The target, a TIGR02450 family Trp-rich protein from Gammaproteobacteria: MNQINPKKLLNSKWTAVNPVKKELHFMVTDLLLNEDNEVGECTLEAIMTRRSKVINWQDLKNSAHWLQGWK

The starting antibody Fv: VH: QVQLQESGPGLVKPSETLSLTCTVSGGKIDPNKYVWGWIRQPPGKGLEWIGSILNARYTLYNPSLKSRVTISVDTSKNQFSLKMNSMTAADTAVYYCARFLIKNDTEPNKGPILALEYWGQGTLVTVSS VL: QSALTQPPSVSGAPGQRVAISCTGSSADPERYASVHWYQQLPRTAPKLLIYGNIYRPSGVPDRFSGSQSGTSASLVITGLQPEDEADYFCQSFDRSLEAEVFGTGTKVTVL

A model of the two together, with the target as the first chain:
Amino acid sequence: MNQINPKKLLNSKWTAVNPVKKELHFMVTDLLLNEDNEVGECTLEAIMTRRSKVINWQDLKNSAHWLQGWK
Amino acid sequence: QVQLQESGPGLVKPSETLSLTCTVSGGKIDPNKYVWGWIRQPPGKGLEWIGSILNARYTLYNPSLKSRVTISVDTSKNQFSLKMNSMTAADTAVYYCARFLIKNDTEPNKGPILALEYWGQGTLVTVSS
Amino acid sequence: QSALTQPPSVSGAPGQRVAISCTGSSADPERYASVHWYQQLPRTAPKLLIYGNIYRPSGVPDRFSGSQSGTSASLVITGLQPEDEADYFCQSFDRSLEAEVFGTGTKVTVL
Repeated sequence: MNQINPKKLLNSKWTAVNPVKKELHFMVTDLLLNEDNEVGECTLEAIMTRRSKVINWQDLKNSAHWLQGWK
Repeated sequence: QVQLQESGPGLVKPSETLSLTCTVSGGKIDPNKYVWGWIRQPPGKGLEWIGSILNARYTLYNPSLKSRVTISVDTSKNQFSLKMNSMTAADTAVYYCARFLIKNDTEPNKGPILALEYWGQGTLVTVSS
Repeated sequence: QSALTQPPSVSGAPGQRVAISCTGSSADPERYASVHWYQQLPRTAPKLLIYGNIYRPSGVPDRFSGSQSGTSASLVITGLQPEDEADYFCQSFDRSLEAEVFGTGTKVTVL
């Protein structure tokens, strides 16, 4: 499990454990807050391809899929 | 601070392979921190991106050049390189190495900004028999 | 052949305003990432002038400004000075080609 402070999530750097389509390194480029003003979703964008996707921020805790930092 | 310098032959014969090296000083090539690129400019003409490399392994190449281009990193020498096969007279150009600035953009076009912040001085490569 | 289109040249007297457009070949606003601008003085390497459509790196005078609207970006030089005589290139990322693309270049002449 990756340890994540959601207050430091914006601009954080991530590495896909199993990269596809040359998408190894990502950056969190946006946060979407829920009704309680807490982070719910985030936008994760690939550095090389500039493709983005919206994910539940807690998906990043899964160390089988994500490494913290650009590795 | 960070400086990039291209090195390699100034003359290449047609059909031969160009090999250029970019040496980085004032900083280290960290394969996990930066995107590095090669750009060329035929004399009196515009700029053409050749390719970029991330993490010493993941490359993106100009589609028109992809079949004959390889970019690689040697972190032990603090260098990255360009190899281009099957050179022709049309490949005569000044070749630049560069490092990308990477930032998050909070403006309407959100997403990472990858702009060519540091450039080498350029090296002229002439393809002539 | 995925160049961004720029006027080949623009000119102005010292103190005047000039503008350089940078236009993609597609009407799709999602095709191109943000636009960056480079100044190239004669026989020198390009220098980053504007990044992310509007941001100036440290050391770039505030008489240089960038903007973006729809599928077009613009570089404006106010208070034109003789040392601004150079070639100017825009650059973006074409998401459909997965390629960095440069503009065709604009020569700025100071009269």

The site combined strand residues of the target, including Asn11, Lys13, His25, Thr29, Glu45, Arg50 and Arg51, with loop residues such as Leu24, Ile47, Met48, Thr49 and Trp70. The heavy chain covered most of its hydrophobic surface, while light CDR-L3 met the stretch from Thr49 to Arg51. All structures and binding outcomes here were computed, and no measured affinity supports them.

Antibody residues are labelled heavy or light and numbered sequentially along each chain; residues without a chain label belong to the target. Each variant was made from, and compared with, the best design so far, called the incumbent.

Light E98P, in CDR-L3, strengthened predicted binding and became the incumbent. The glutamate had rested against Thr49 and formed a salt bridge with Arg51, whereas the proline kept no lasting contact with the target. The contacts therefore did not explain the gain. Proline restricts the backbone and may have steadied the loop in a useful shape.

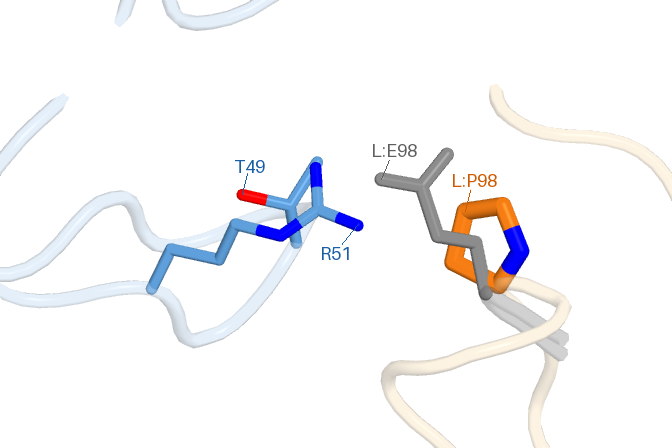
Light E98P beside target Thr49 and Arg51, with the old side chain in gray, the new one in orange and target residues in blue. These views use one predicted model apiece and draw its polar contacts as dashes; the description keeps to bonds found in a majority of the models.

With heavy K33D, in CDR-H1, predicted binding was stronger, and the substitution was kept. The lysine had only grazed Lys13 and Trp70. The aspartate settled against both and formed a salt bridge with Lys13. Replacing a positive charge with a negative one beside a target lysine plausibly helped in this setting.

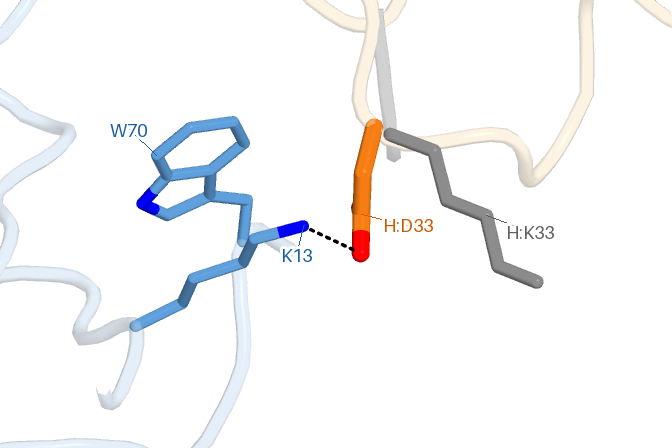
Heavy K33D with target Lys13 and Trp70.

Heavy L114Q, in CDR-H3, weakened predicted binding and was dropped. The leucine had lain against Ile47 and Arg50. Glutamine stayed against Arg50 and hydrogen-bonded to it and to the Ile47 backbone, but no longer packed against Ile47, which heavy Leu54 now touched. New hydrogen bonds must repay the cost of stripping water from polar groups, and these apparently did not make up for the lost hydrophobic fit.

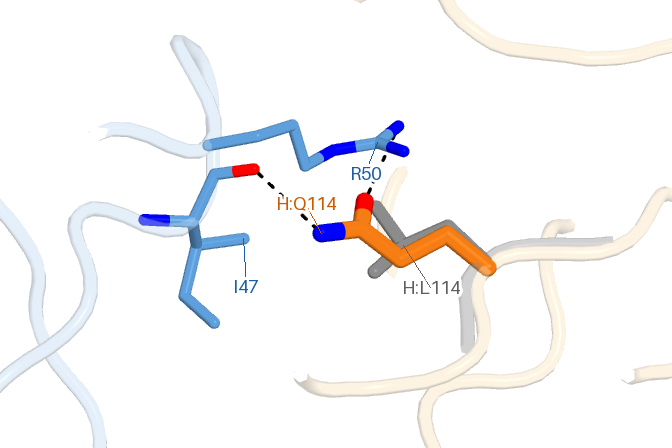
Heavy L114Q with target Ile47 and Arg50.

The next variant combined heavy D33Y, heavy T59A and light R95Q, and its predicted binding was weaker than the incumbent's. Heavy Tyr33 retained contact with Trp70 but lost Lys13 and the salt bridge. Heavy Ala59, in CDR-H2, gave up a faint touch on Met48. Light Gln95, in CDR-L3, remained against Arg50 without the arginine's hydrogen bond to that residue's backbone. This variant alone could not show which loss mattered.

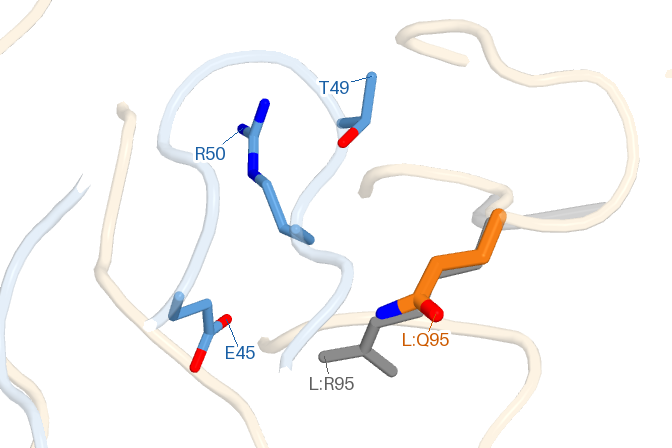
Light R95Q with target Glu45, Thr49 and Arg50.

Predicted binding weakened with heavy V35Y, in CDR-H1. Valine had touched Met48, and the larger tyrosine reached Ile47 as well. Elsewhere, heavy Asn32 picked up Lys71 and heavy Tyr58 picked up Pro19, but the salt bridge from heavy Asp33 disappeared, and heavy Leu54 came away from Met48 and Trp70. The ring probably needed more room than was available and displaced its neighbors.

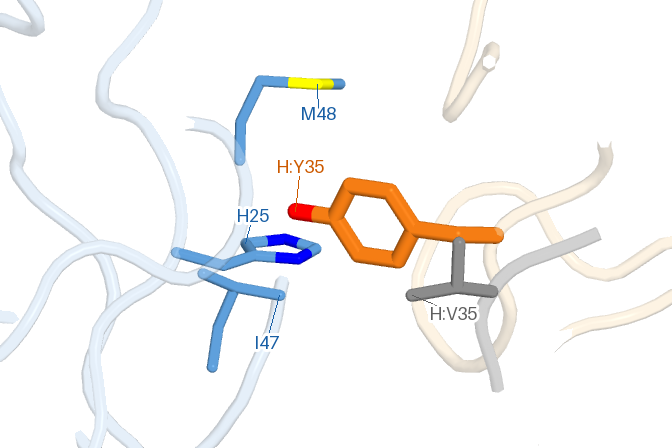
Heavy V35Y with target His25, Ile47 and Met48.

Heavy D33Y, now tried alone, gave weaker predicted binding. The aspartate's salt bridge with Lys13 and its packing against Lys13 and Trp70 gave way to a glancing contact with Trp70. A bulky aromatic residue seemed a poor fit here, even beside a tryptophan. This substitution could thus have accounted for the earlier combined variant's decline, although its companions were not cleared.

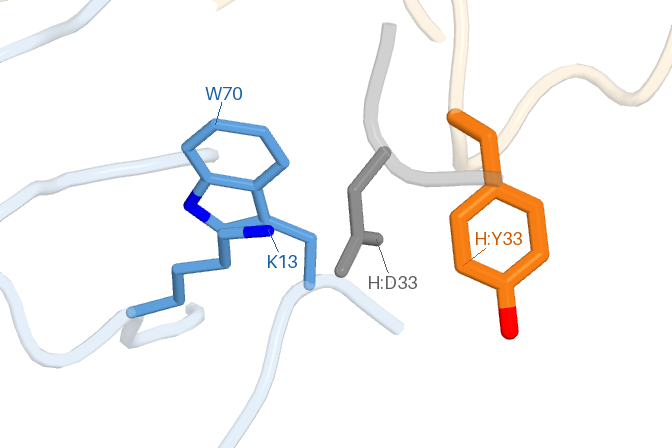
Heavy D33Y with target Lys13 and Trp70.

Heavy Y58R, in CDR-H2, led to weaker predicted binding. In the incumbent, the tyrosine lay against Lys22 and Met48. Arginine preserved both contacts and added a hydrogen bond to the Lys22 backbone, while heavy Arg57 gained contact with Lys71. The contacts alone suggested no penalty, but extra positive charge near Lys22 may have been unfavorable.

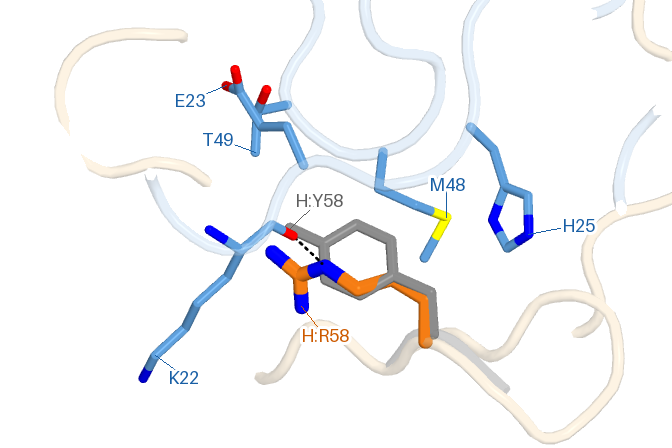
Heavy Y58R with target Lys22, His25 and Met48.

Together, heavy D33Y, heavy N104L and light R95V made predicted binding much weaker. Heavy Tyr33 again lacked the salt bridge. In CDR-H3, heavy Asn104 had hydrogen-bonded to Asn11 and the Thr29 backbone; leucine, whose side chain cannot do this, kept only the contact with Met27. Light Val95 lost the hydrogen bond to the Arg50 backbone and merely brushed Thr49, Arg50 and Arg51, though heavy Asn55 gained a hydrogen bond to His25. The decline exceeded that of D33Y alone, suggesting a further cost from one or both of the other substitutions.

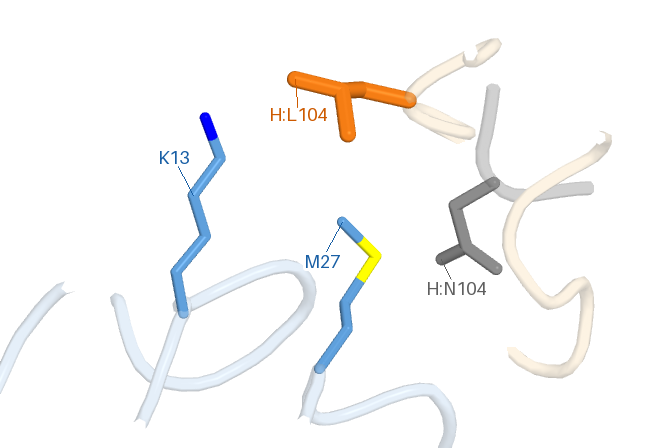
Heavy N104L with target Lys13 and Met27, the old binder laid onto the new pose.

Light Y55K, in CDR-L2, left predicted binding about the same, and the incumbent stood. Neither side chain made a lasting contact with the target, which probably explains why so different a residue mattered so little.

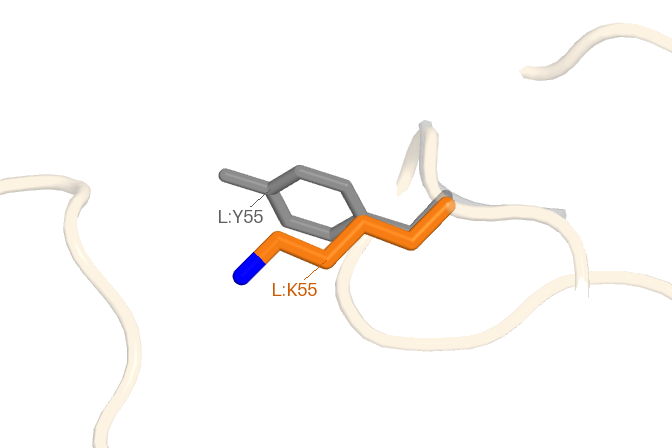
Light Y55K, with no target residue close enough to be drawn.

Predicted binding was much weaker with heavy L114D. The aspartate formed a salt bridge with Arg50 but abandoned the leucine's contact with Ile47. Heavy Val35 and Leu54 also lost Met48, and heavy Asn104 lost its hydrogen bond to Asn11, although heavy Asn32 gained Trp70. Taken with the glutamine result, this suggested that the position needed a hydrophobic side chain, however inviting the nearby arginine looked.

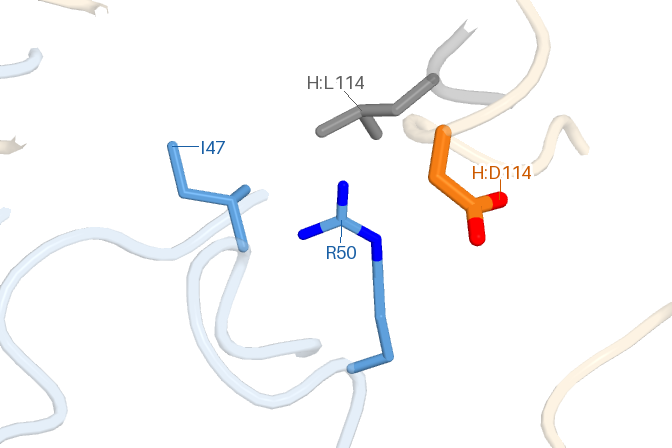
Heavy L114D with target Ile47 and Arg50.

Heavy Y58D made predicted binding much stronger and was carried forward. Where tyrosine had touched Lys22 and Met48, aspartate sat against His25 and hydrogen-bonded to it. Heavy Asn55 also gained a hydrogen bond to His25, while heavy Leu54 lost Met48. A short acidic side chain appeared to suit the histidine, and its charge may have suited nearby Lys22, consistent with arginine's poorer showing.

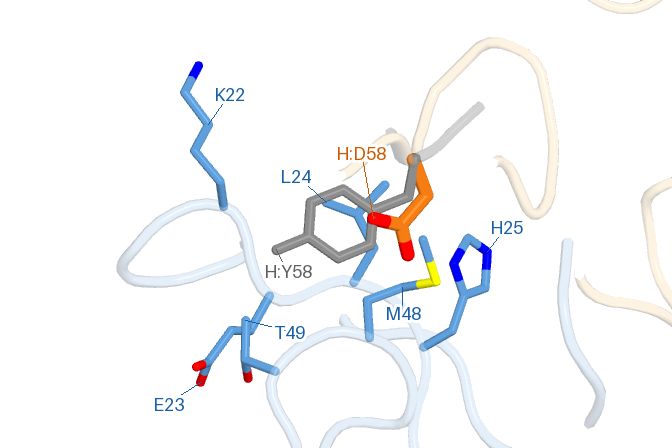
Heavy Y58D with target Lys22, Leu24, His25 and Met48.

After heavy L54A, in CDR-H2, predicted binding was much weaker. The leucine had spanned His25 and Trp70, whereas alanine scarcely reached His25. Heavy Asp58 gained contact with Leu24, but the shortened side chain probably left a poorly filled space between the target's rings.

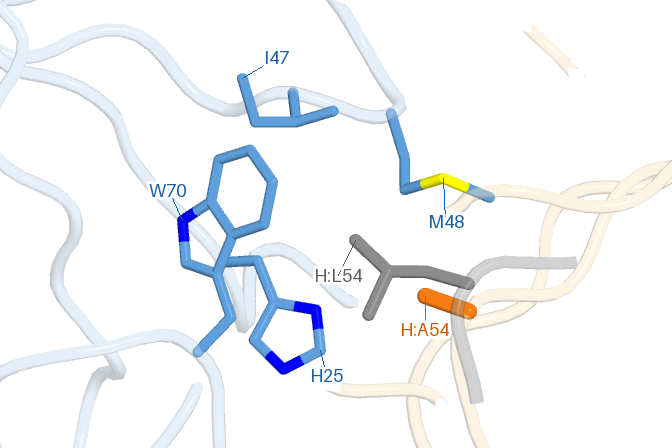
Heavy L54A with target His25, Ile47, Met48 and Trp70.

A variant carrying heavy D33E, N55A and P112V showed stronger predicted binding and became the incumbent. Heavy Glu33 preserved the salt bridge with Lys13, while heavy Ala55 gave up hydrogen bonds to His25 and the Lys71 backbone. In CDR-H3, heavy Val112 kept the proline's contacts with Glu45 and Ile47, exchanged Thr29 for Arg50, and made a backbone hydrogen bond to Glu45. Unlike proline, valine has a backbone NH to donate.

Elsewhere, heavy Leu54 gained Ile47, heavy Asn104 packed less against Asn11, and salt bridges from heavy Lys110 to Asp30 and from light Arg95 to Glu45 were lost. The backbone bond was an appealing explanation for the gain, but no substitution was isolated.

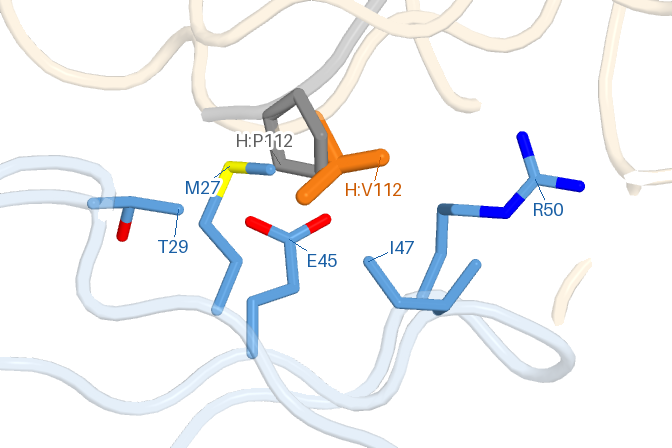
Heavy P112V with target Thr29, Glu45, Ile47 and Arg50.

Heavy E33K left predicted binding essentially unchanged and was not kept. The salt bridge with Lys13 vanished, and the lysine only skimmed Trp70. This qualified the earlier gain from K33D: with the other substitutions in place, an acid here seemed dispensable, for reasons the contacts did not reveal.

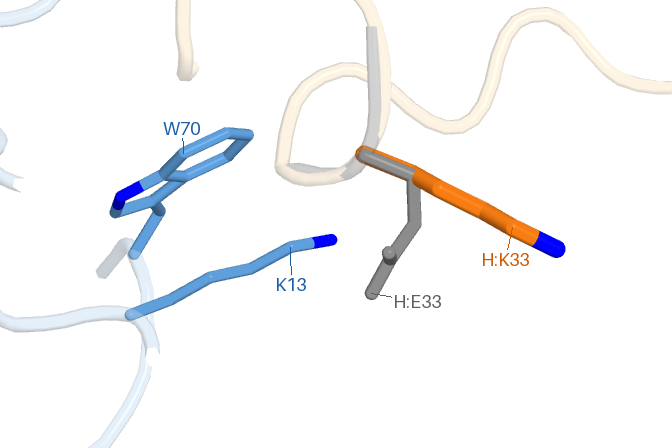
Heavy E33K with target Lys13 and Trp70.

Predicted binding was little changed by heavy T106H, in CDR-H3, so the incumbent remained. Histidine turned the threonine's marginal contact with Leu10 into a fuller one, but this extra packing evidently added little.

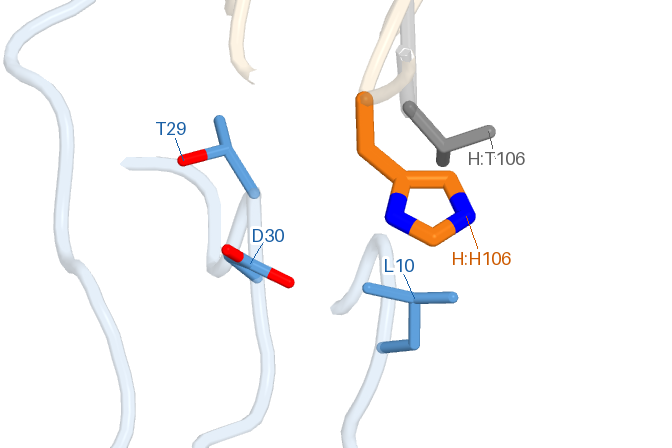
Heavy T106H with target Leu10, Thr29 and Asp30.

Combining heavy D58Y, light R95Y and light E100D gave much weaker predicted binding. Heavy Tyr58 touched His25 and Met48 and hydrogen-bonded to the Lys22 backbone, but lost the aspartate's bond to His25. Light Tyr95 lost the hydrogen bond to the Arg50 backbone, while light Asp100, in CDR-L3, retained the salt bridge with Arg50. Heavy Leu54 regained Met48, and heavy Val112 exchanged Arg50 for Met27. Undoing Y58D was a likely contributor, given its earlier effect, though the light substitutions may have shared the cost.

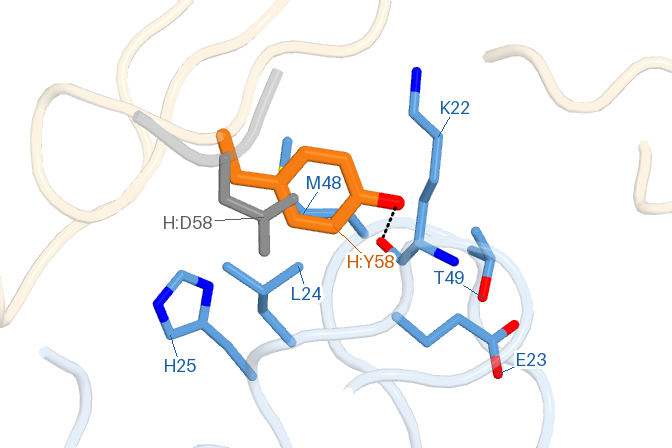
Heavy D58Y with target Lys22, Leu24, His25 and Met48.

The best design overall differed from the start by light E98P and heavy K33E, N55A, Y58D and P112V. Its predicted binding was much stronger than the start's, and its interface was modelled with confidence.

Its sequence: VH: QVQLQESGPGLVKPSETLSLTCTVSGGKIDPNEYVWGWIRQPPGKGLEWIGSILAARDTLYNPSLKSRVTISVDTSKNQFSLKMNSMTAADTAVYYCARFLIKNDTEPNKGVILALEYWGQGTLVTVSS VL: QSALTQPPSVSGAPGQRVAISCTGSSADPERYASVHWYQQLPRTAPKLLIYGNIYRPSGVPDRFSGSQSGTSASLVITGLQPEDEADYFCQSFDRSLPAEVFGTGTKVTVL

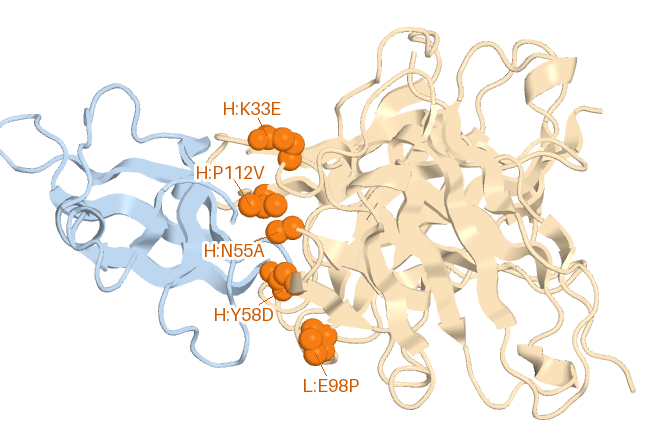
The whole final complex, with the target in pale blue, the binder in pale orange and side chains that differ from the start as orange spheres.

Against this target, the predictions favored a hydrophobic core with well-placed polar partners around it. The clearest preferences were in the heavy chain: a short acid at 58 for His25, leucine at 54 against His25, Ile47 and Trp70, and leucine at 114 against Ile47 and Arg50. Compact valine suited heavy 35 beside Met48, and proline was preferred to glutamate at light 98. An acid at heavy 33, facing Lys13, helped early but later appeared optional.

Less certain, because never tested singly, were heavy Asn104 bonding to Asn11 and Thr29, heavy Val112 offering its backbone to Glu45, and light Arg95 and Glu100 holding Arg50. The predictions argued against tyrosine at heavy 33 or 35, tyrosine or arginine at heavy 58, trimming heavy Leu54, and trading the hydrophobic fit of heavy Leu114 for hydrogen bonds or a salt bridge.